# Reading a minibinder interface on an IraD/Gp25-like protein

The target was an IraD/Gp25-like domain-containing protein from Pedobacter. Its binding site combined strands bearing hydrophobic and acidic side chains with neighbouring loops.

Target sequence: MKLGENEAAKNLIGIITFNVTATQTVDGGVIPWVNTAKANEEILNLIDADEIVISEHEITVVIDYPLTSPTSFQLFSAIGFSRKLLLIEIREQFLSLAKAETLDVLAIDLVALDVYRTNSDKIEITLDIDV

Starting minibinder, 88 residues: SDEEVFQEALKIIRDYLDGKISFSEFEKRMTKLYEENIDVMLEKSEELLRMLKETETEDEEIKEKLSSARKVIMKNARRFLFKKAQNQ

The predicted pose of the binder on its target:
Amino acid sequence: MKLGENEAAKNLIGIITFNVTATQTVDGGVIPWVNTAKANEEILNLIDADEIVISEHEITVVIDYPLTSPTSFQLFSAIGFSRKLLLIEIREQFLSLAKAETLDVLAIDLVALDVYRTNSDKIEITLDIDV
Amino acid sequence: SDEEVFQEALKIIRDYLDGKISFSEFEKRMTKLYEENIDVMLEKSEELLRMLKETETEDEEIKEKLSSARKVIMKNARRFLFKKAQNQ
Repeated sequence: MKLGENEAAKNLIGIITFNVTATQTVDGGVIPWVNTAKANEEILNLIDADEIVISEHEITVVIDYPLTSPTSFQLFSAIGFSRKLLLIEIREQFLSLAKAETLDVLAIDLVALDVYRTNSDKIEITLDIDV
Repeated sequence: SDEEVFQEALKIIRDYLDGKISFSEFEKRMTKLYEENIDVMLEKSEELLRMLKETETEDEEIKEKLSSARKVIMKNARRFLFKKAQNQ
């Protein structure tokens, strides 16, 4: 994990966390991550799923780990981006990219999104994941 | 001291792995440790994550606890790194 690392071309302006209400098999608490393979099932239990966490209408998502070829893609939403929308789009793109690289890992545990503002005043998102 | 904080983090992890505390109690104690000791915990997060990743076991329950502990530490490291940046 690359704690404290800053790139001169962008500034960290936010962290988006994902919390899921636990099932009866965990002591009734909150699970502070979401598994992308279970995103449809976990959306029902995603805390603050509909909260708009990015108010901008266009963002770039960058995925490097665990891909061998770092990839970015753009998302657009006229109303901004909720946790649910980000989860769904990231899952779709990660699955497509992982299959294209023939990776054994088709799902990730998404712990957080790091939100950056670039020097050109654009929003860039990176993933904090566990495989 | 910084070493005492790190040893407390290791104790919290050991208690969780040993089943002496629940996951929710583990998360609560680890979060409090980060909150009260931001600089040292941020500094030590990478080492804690490495130790948890490198711990080998055949016990599936322990494997799950190691995975859960890593994610709690990852989340706290990002949260408190951002909180520290906002205060500057």

The starting binder used mainly its fourth helix, which lay across target strand residues including Ile15, Val111 and Asp130. From helix 2, binder Phe23 reached the target loop carrying Pro32 and Trp33.

All structures and binding changes described here were computational predictions, not observations. Each step made substitutions in the parent sequence, meaning the best design so far, and was compared with it.

## 1. K71R

K71R sent computed binding sharply down. In the parent sequence, Lys71 on helix 4 lay against target Trp33 and Val111 and formed salt bridges with Asp109 and Asp130. The variant had no reliable bound arrangement. Arginine retains the charge, so its broader tip may have fitted this site poorly.

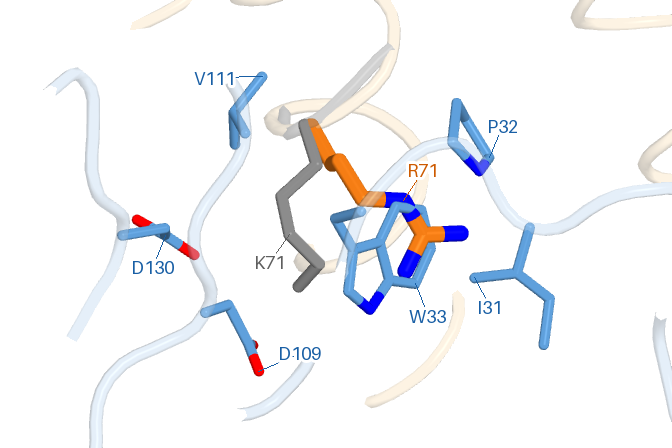
K71R overlaid on the parent pose, with the old side chain gray, the new one orange and target residues, including Trp33, Asp109 and Asp130, blue. Here and below, any dashes link polar atoms that lie close in one sampled model; some don't hold up in repeat predictions, and the text doesn't count them.

## 2. K71I

K71I was far inferior by the score, and the binder could not be placed with confidence. Isoleucine is hydrophobic like the lysine stem, but it is shorter, branched and uncharged, and presumably left target Asp109 and Asp130 without their partner.

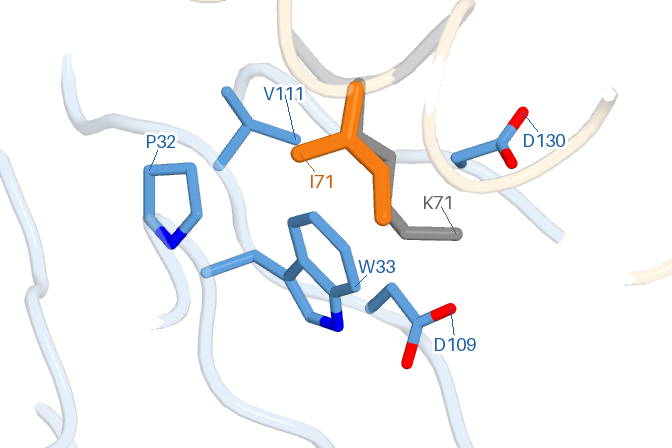
K71I overlaid on the parent pose, near target Trp33, Asp109, Val111 and Asp130.

## 3. E46M+K71N

With E46M+K71N, computed binding went far down. Binder Glu46, on helix 3, had only grazed target Met1 and Leu3. Losing the Lys71 salt bridges to a short, neutral asparagine seemed the likelier cause, but neither substitution was tested alone and no dependable pose emerged.

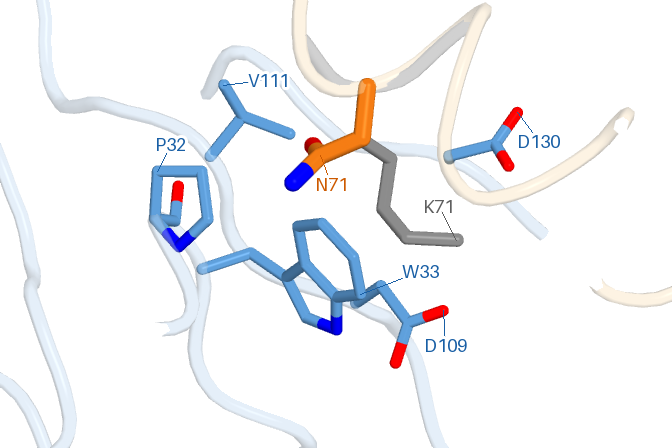
K71N overlaid on the parent pose, beside target Trp33, Asp109 and Asp130.

## 4. R78Q

Computed binding dropped steeply with R78Q. Arg78 on binder helix 4 had rested against target Ile15 and paired with Asp114 and Asp128. Glutamine can form hydrogen bonds but cannot offset those negative charges, which may explain why the variant's placement was uncertain.

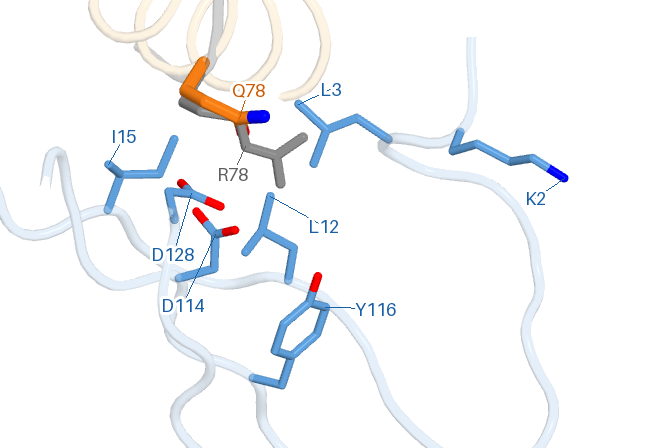
R78Q with target Ile15, Asp114 and Asp128.

## 5. F23K+M74H

F23K+M74H proved far inferior by the score and gave no trustworthy complex. Binder Phe23 had covered target Pro32 and Trp33, while Met74 on helix 4 had nestled among target Met1, Val111 and Asp128 through Asp130. Both substitutions made a packing side chain more polar, so either could have been responsible.

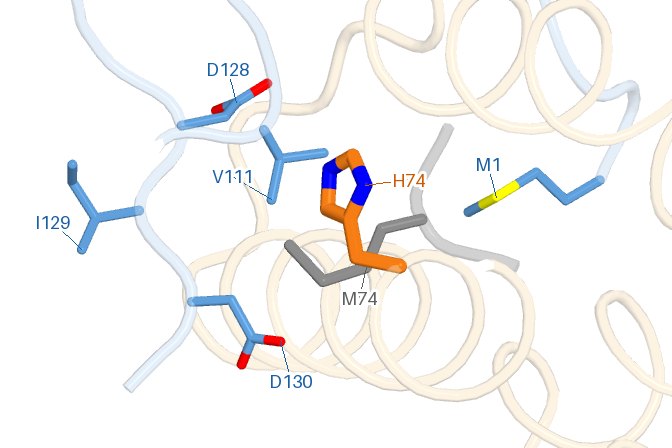
M74H among target Met1, Val111, Asp128, Ile129 and Asp130.

## 6. A85L

A85L raised computed binding and entered the parent sequence. Ala85, near the end of binder helix 4, had made no consistent contact, whereas leucine just reached target Leu12. A little extra hydrophobic coverage may have helped, although so light a contact was only a partial explanation.

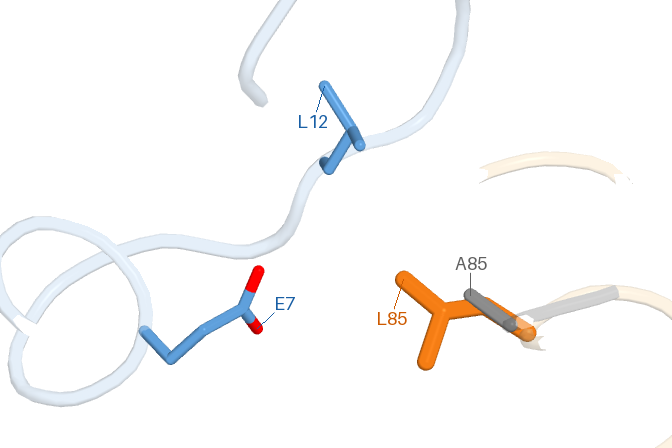
A85L near target Glu7 and Leu12.

## 7. E27S+R78L

E27S+R78L was inferior by the score and was not kept. On binder helix 2, Ser27 lost the glutamate's faint contact with target Val30 and Pro32, while Ser24 gained contact with target Asp27. Binder Leu78 lay against target Leu3 and Asp128 but could form no salt bridges. Lost charge plausibly mattered again, though the paired change left it unclear why the decline was milder than with R78Q.

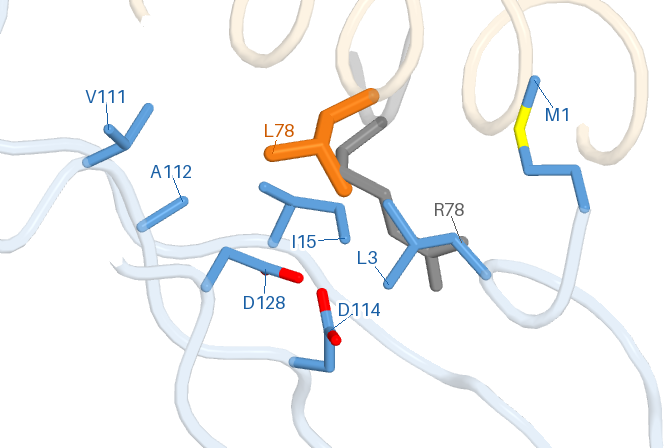
R78L with target Leu3, Asp114 and Asp128.

## 8. L85P

L85P took computed binding far down, so Leu85 stayed. Its light touch on target Leu12 seemed too small to account for the loss of a credible pose. Proline lacks the backbone hydrogen-bond donor that a helix uses and may have distorted the end of helix 4.

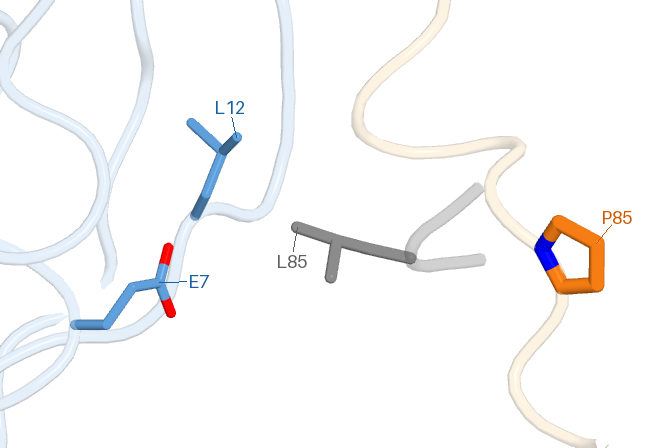
L85P overlaid on the parent pose, near target Glu7 and Leu12.

## 9. E27F+E64S

E27F+E64S was superior by the score, and both substitutions were carried forward. Binder Phe27 settled against target Pro32, which glutamate had only brushed, and binder Lys75 gained a hydrogen bond to that proline's backbone. Position 64 on helix 4 made no persistent contact before or after. Aromatic rings sit well on proline, suggesting a role for Phe27, but its effect was not isolated.

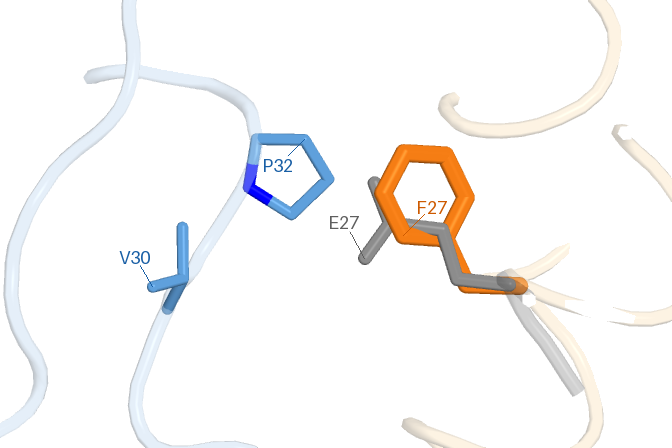
E27F beside target Val30 and Pro32.

## 10. F27K+R78Y

Computed binding fell a long way with F27K+R78Y, and the pose became uncertain. The binder gave up both the ring against target Pro32 and the salt bridges to Asp114 and Asp128. Either loss could have contributed, since lysine offers no flat face and tyrosine no positive charge.

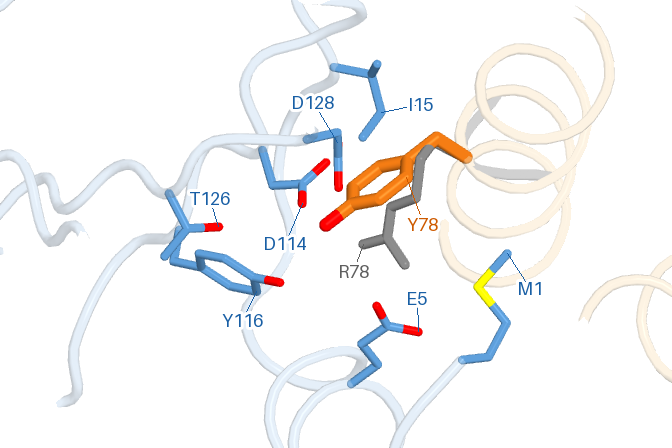
R78Y overlaid on the parent pose, near target Asp114, Tyr116 and Asp128.

## 11. K71Y

By the score, K71Y was far inferior to the parent sequence. An aromatic ring might seem a good neighbour for target Trp33, but no convincing complex resulted. Tyrosine was probably too bulky, and it could not replace the ionic pairing with target Asp109 and Asp130.

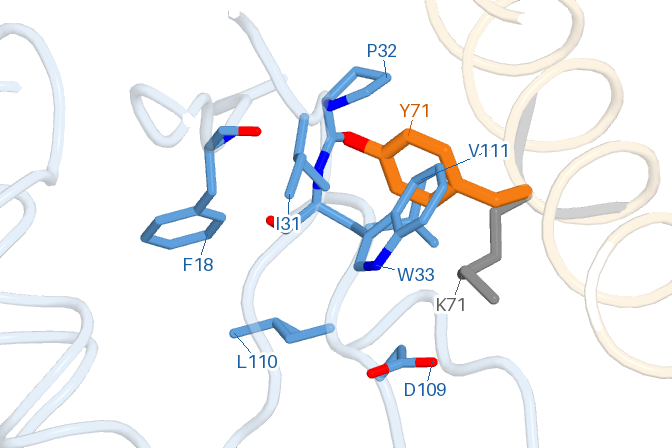
K71Y overlaid on the parent pose, among target Trp33, Asp109 and Val111.

## 12. S24N

S24N left computed binding about level, and Ser24 was retained. This helix 2 serine had contacted target Asp27, including through a backbone hydrogen bond. Asparagine instead skimmed target Val26, Gly29 and Val30, suggesting that the exact loop contacts at this position mattered little.

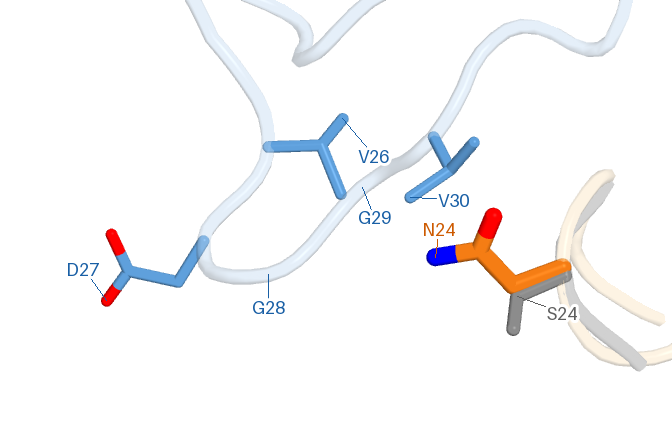
S24N beside target residues Val26 through Val30.

## 13. K71F+M74K

K71F+M74K drove computed binding far down, with no reliable placement. The pair removed the charge facing target Asp109 and Asp130 and added one where binder Met74 had met target Val111, Asp128 and Ile129. A lysine one helical turn away apparently could not compensate, though the two effects were not separated.

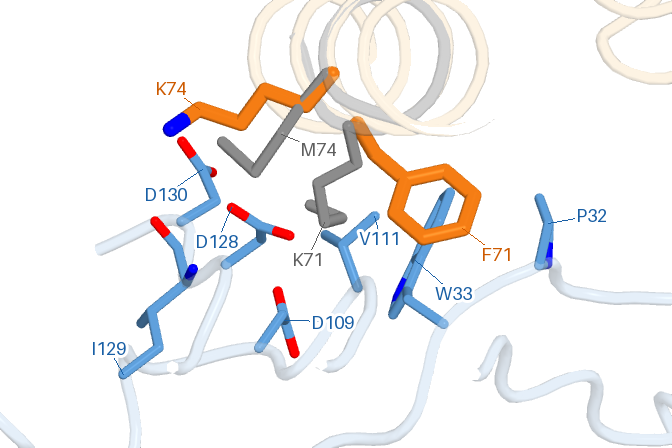
K71F+M74K overlaid on the parent pose, with target Trp33, Asp109, Val111 and Asp130.

## 14. S45K

S45K came out far inferior by the score. Ser45 on binder helix 3 had no lasting target contact and the variant's pose was unresolved, so contacts did not explain the result. A long, charged side chain may have disturbed the binder's own packing.

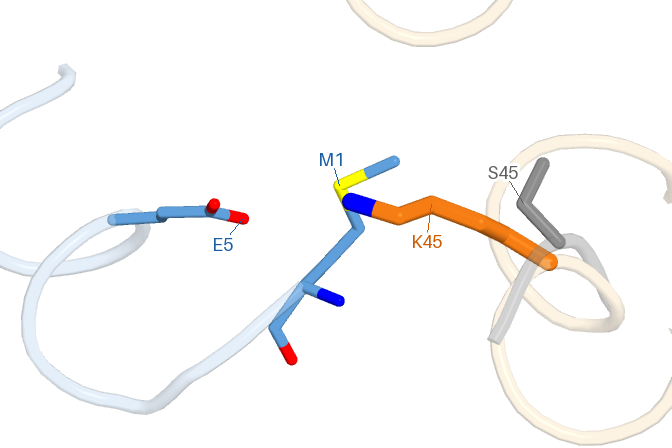
S45K overlaid on the parent pose, near target Met1 and Glu5.

## 15. K53R+R78Q

Computed binding went sharply down with K53R+R78Q, leaving the complex poorly defined. Lys53 on binder helix 3 had made only glancing contact with target Tyr65 and Val131. R78Q alone had already caused a large drop, so losing the salt bridges to target Asp114 and Asp128 was probably enough.

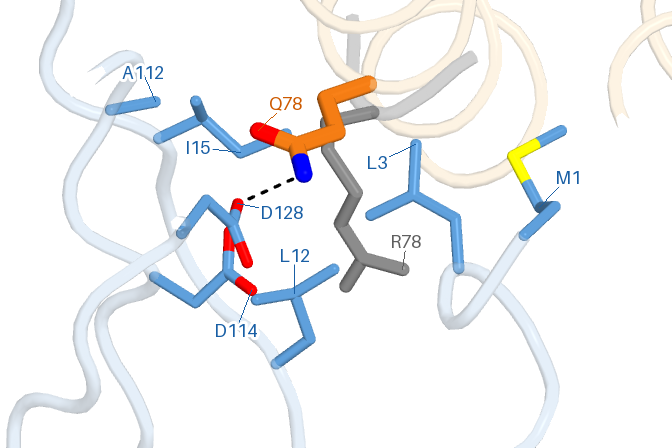
R78Q near target Met1, Asp114 and Asp128.

## 16. R70N

R70N lowered computed binding greatly, and no firm pose was found. Arg70 on binder helix 4 had formed a salt bridge with target Asp130. Asparagine has neither its reach nor its charge, and the neighbouring Lys71 apparently could not make up the difference.

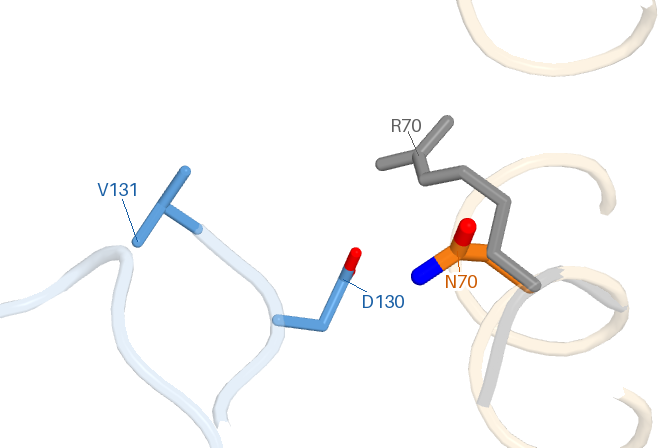
R70N overlaid on the parent pose, beside target Asp130 and Val131.

## 17. K75Y

Computed binding went up with K75Y, which was kept. Lys75 on binder helix 4 had lain against target Thr17, Pro32 and Val111, with hydrogen bonds to Asn19 and the backbones of Phe18 and Pro32. Tyrosine retained only the packing against Thr17 and Pro32. Elsewhere, binder Phe27 gained contact with target Val30, and binder Met74 lost contact with target Asp128. Lys75 had formed no salt bridge, so a broad ring may have suited this uncharged patch better.

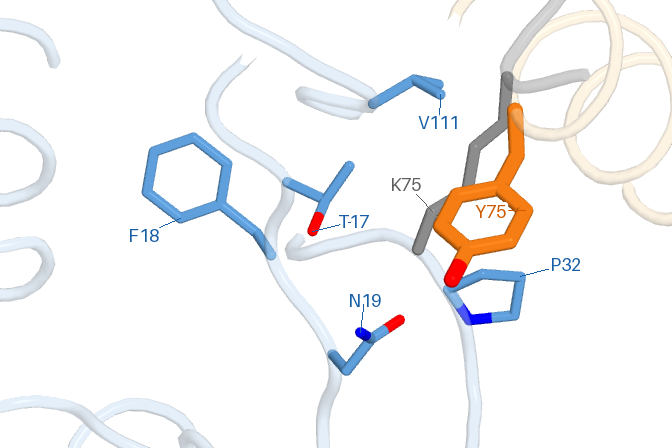
K75Y with target Thr17, Asn19, Pro32 and Val111.

## What the target wanted from a binder

The best design carried E27F+E64S+K75Y+A85L. It was far superior to the start by the score, and its interface was predicted with confidence.

Final sequence: SDEEVFQEALKIIRDYLDGKISFSEFFKRMTKLYEENIDVMLEKSEELLRMLKETETEDEEIKSKLSSARKVIMYNARRFLFKKLQNQ

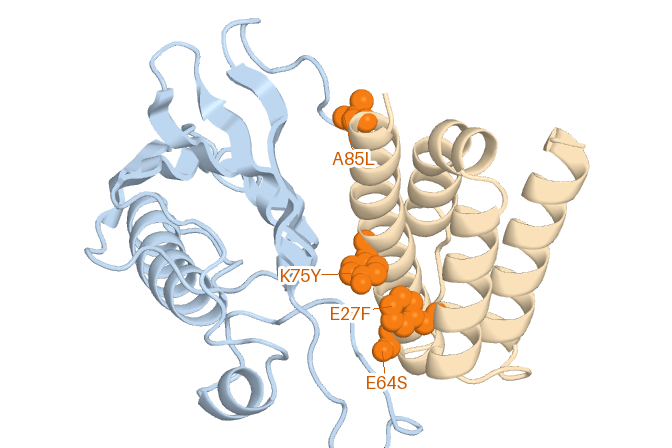
The whole final complex, with the target pale blue, the binder pale orange and side chains differing from the start as orange spheres.

The predictions favored positive side chains on binder helix 4 facing the target's aspartates: Arg70 at Asp130, Lys71 at Asp109 and Asp130, and Arg78 at Asp114 and Asp128. Every variant that altered one of these lost computed binding, even with arginine at position 71.

Around those charges, the favored design used hydrophobic and aromatic side chains. Binder Phe23, Phe27 and Tyr75 gathered around target Pro32, binder Met74 covered target Val111 and Ile129, and binder Phe82, never varied, lay along target Leu12 through Ile15. Leucine was preferred at binder position 85.

The predictions argued against proline at binder position 85 and lysine at 45. They also disfavored charged or polar replacements for Phe23, Phe27 and Met74, though that evidence came only from paired substitutions.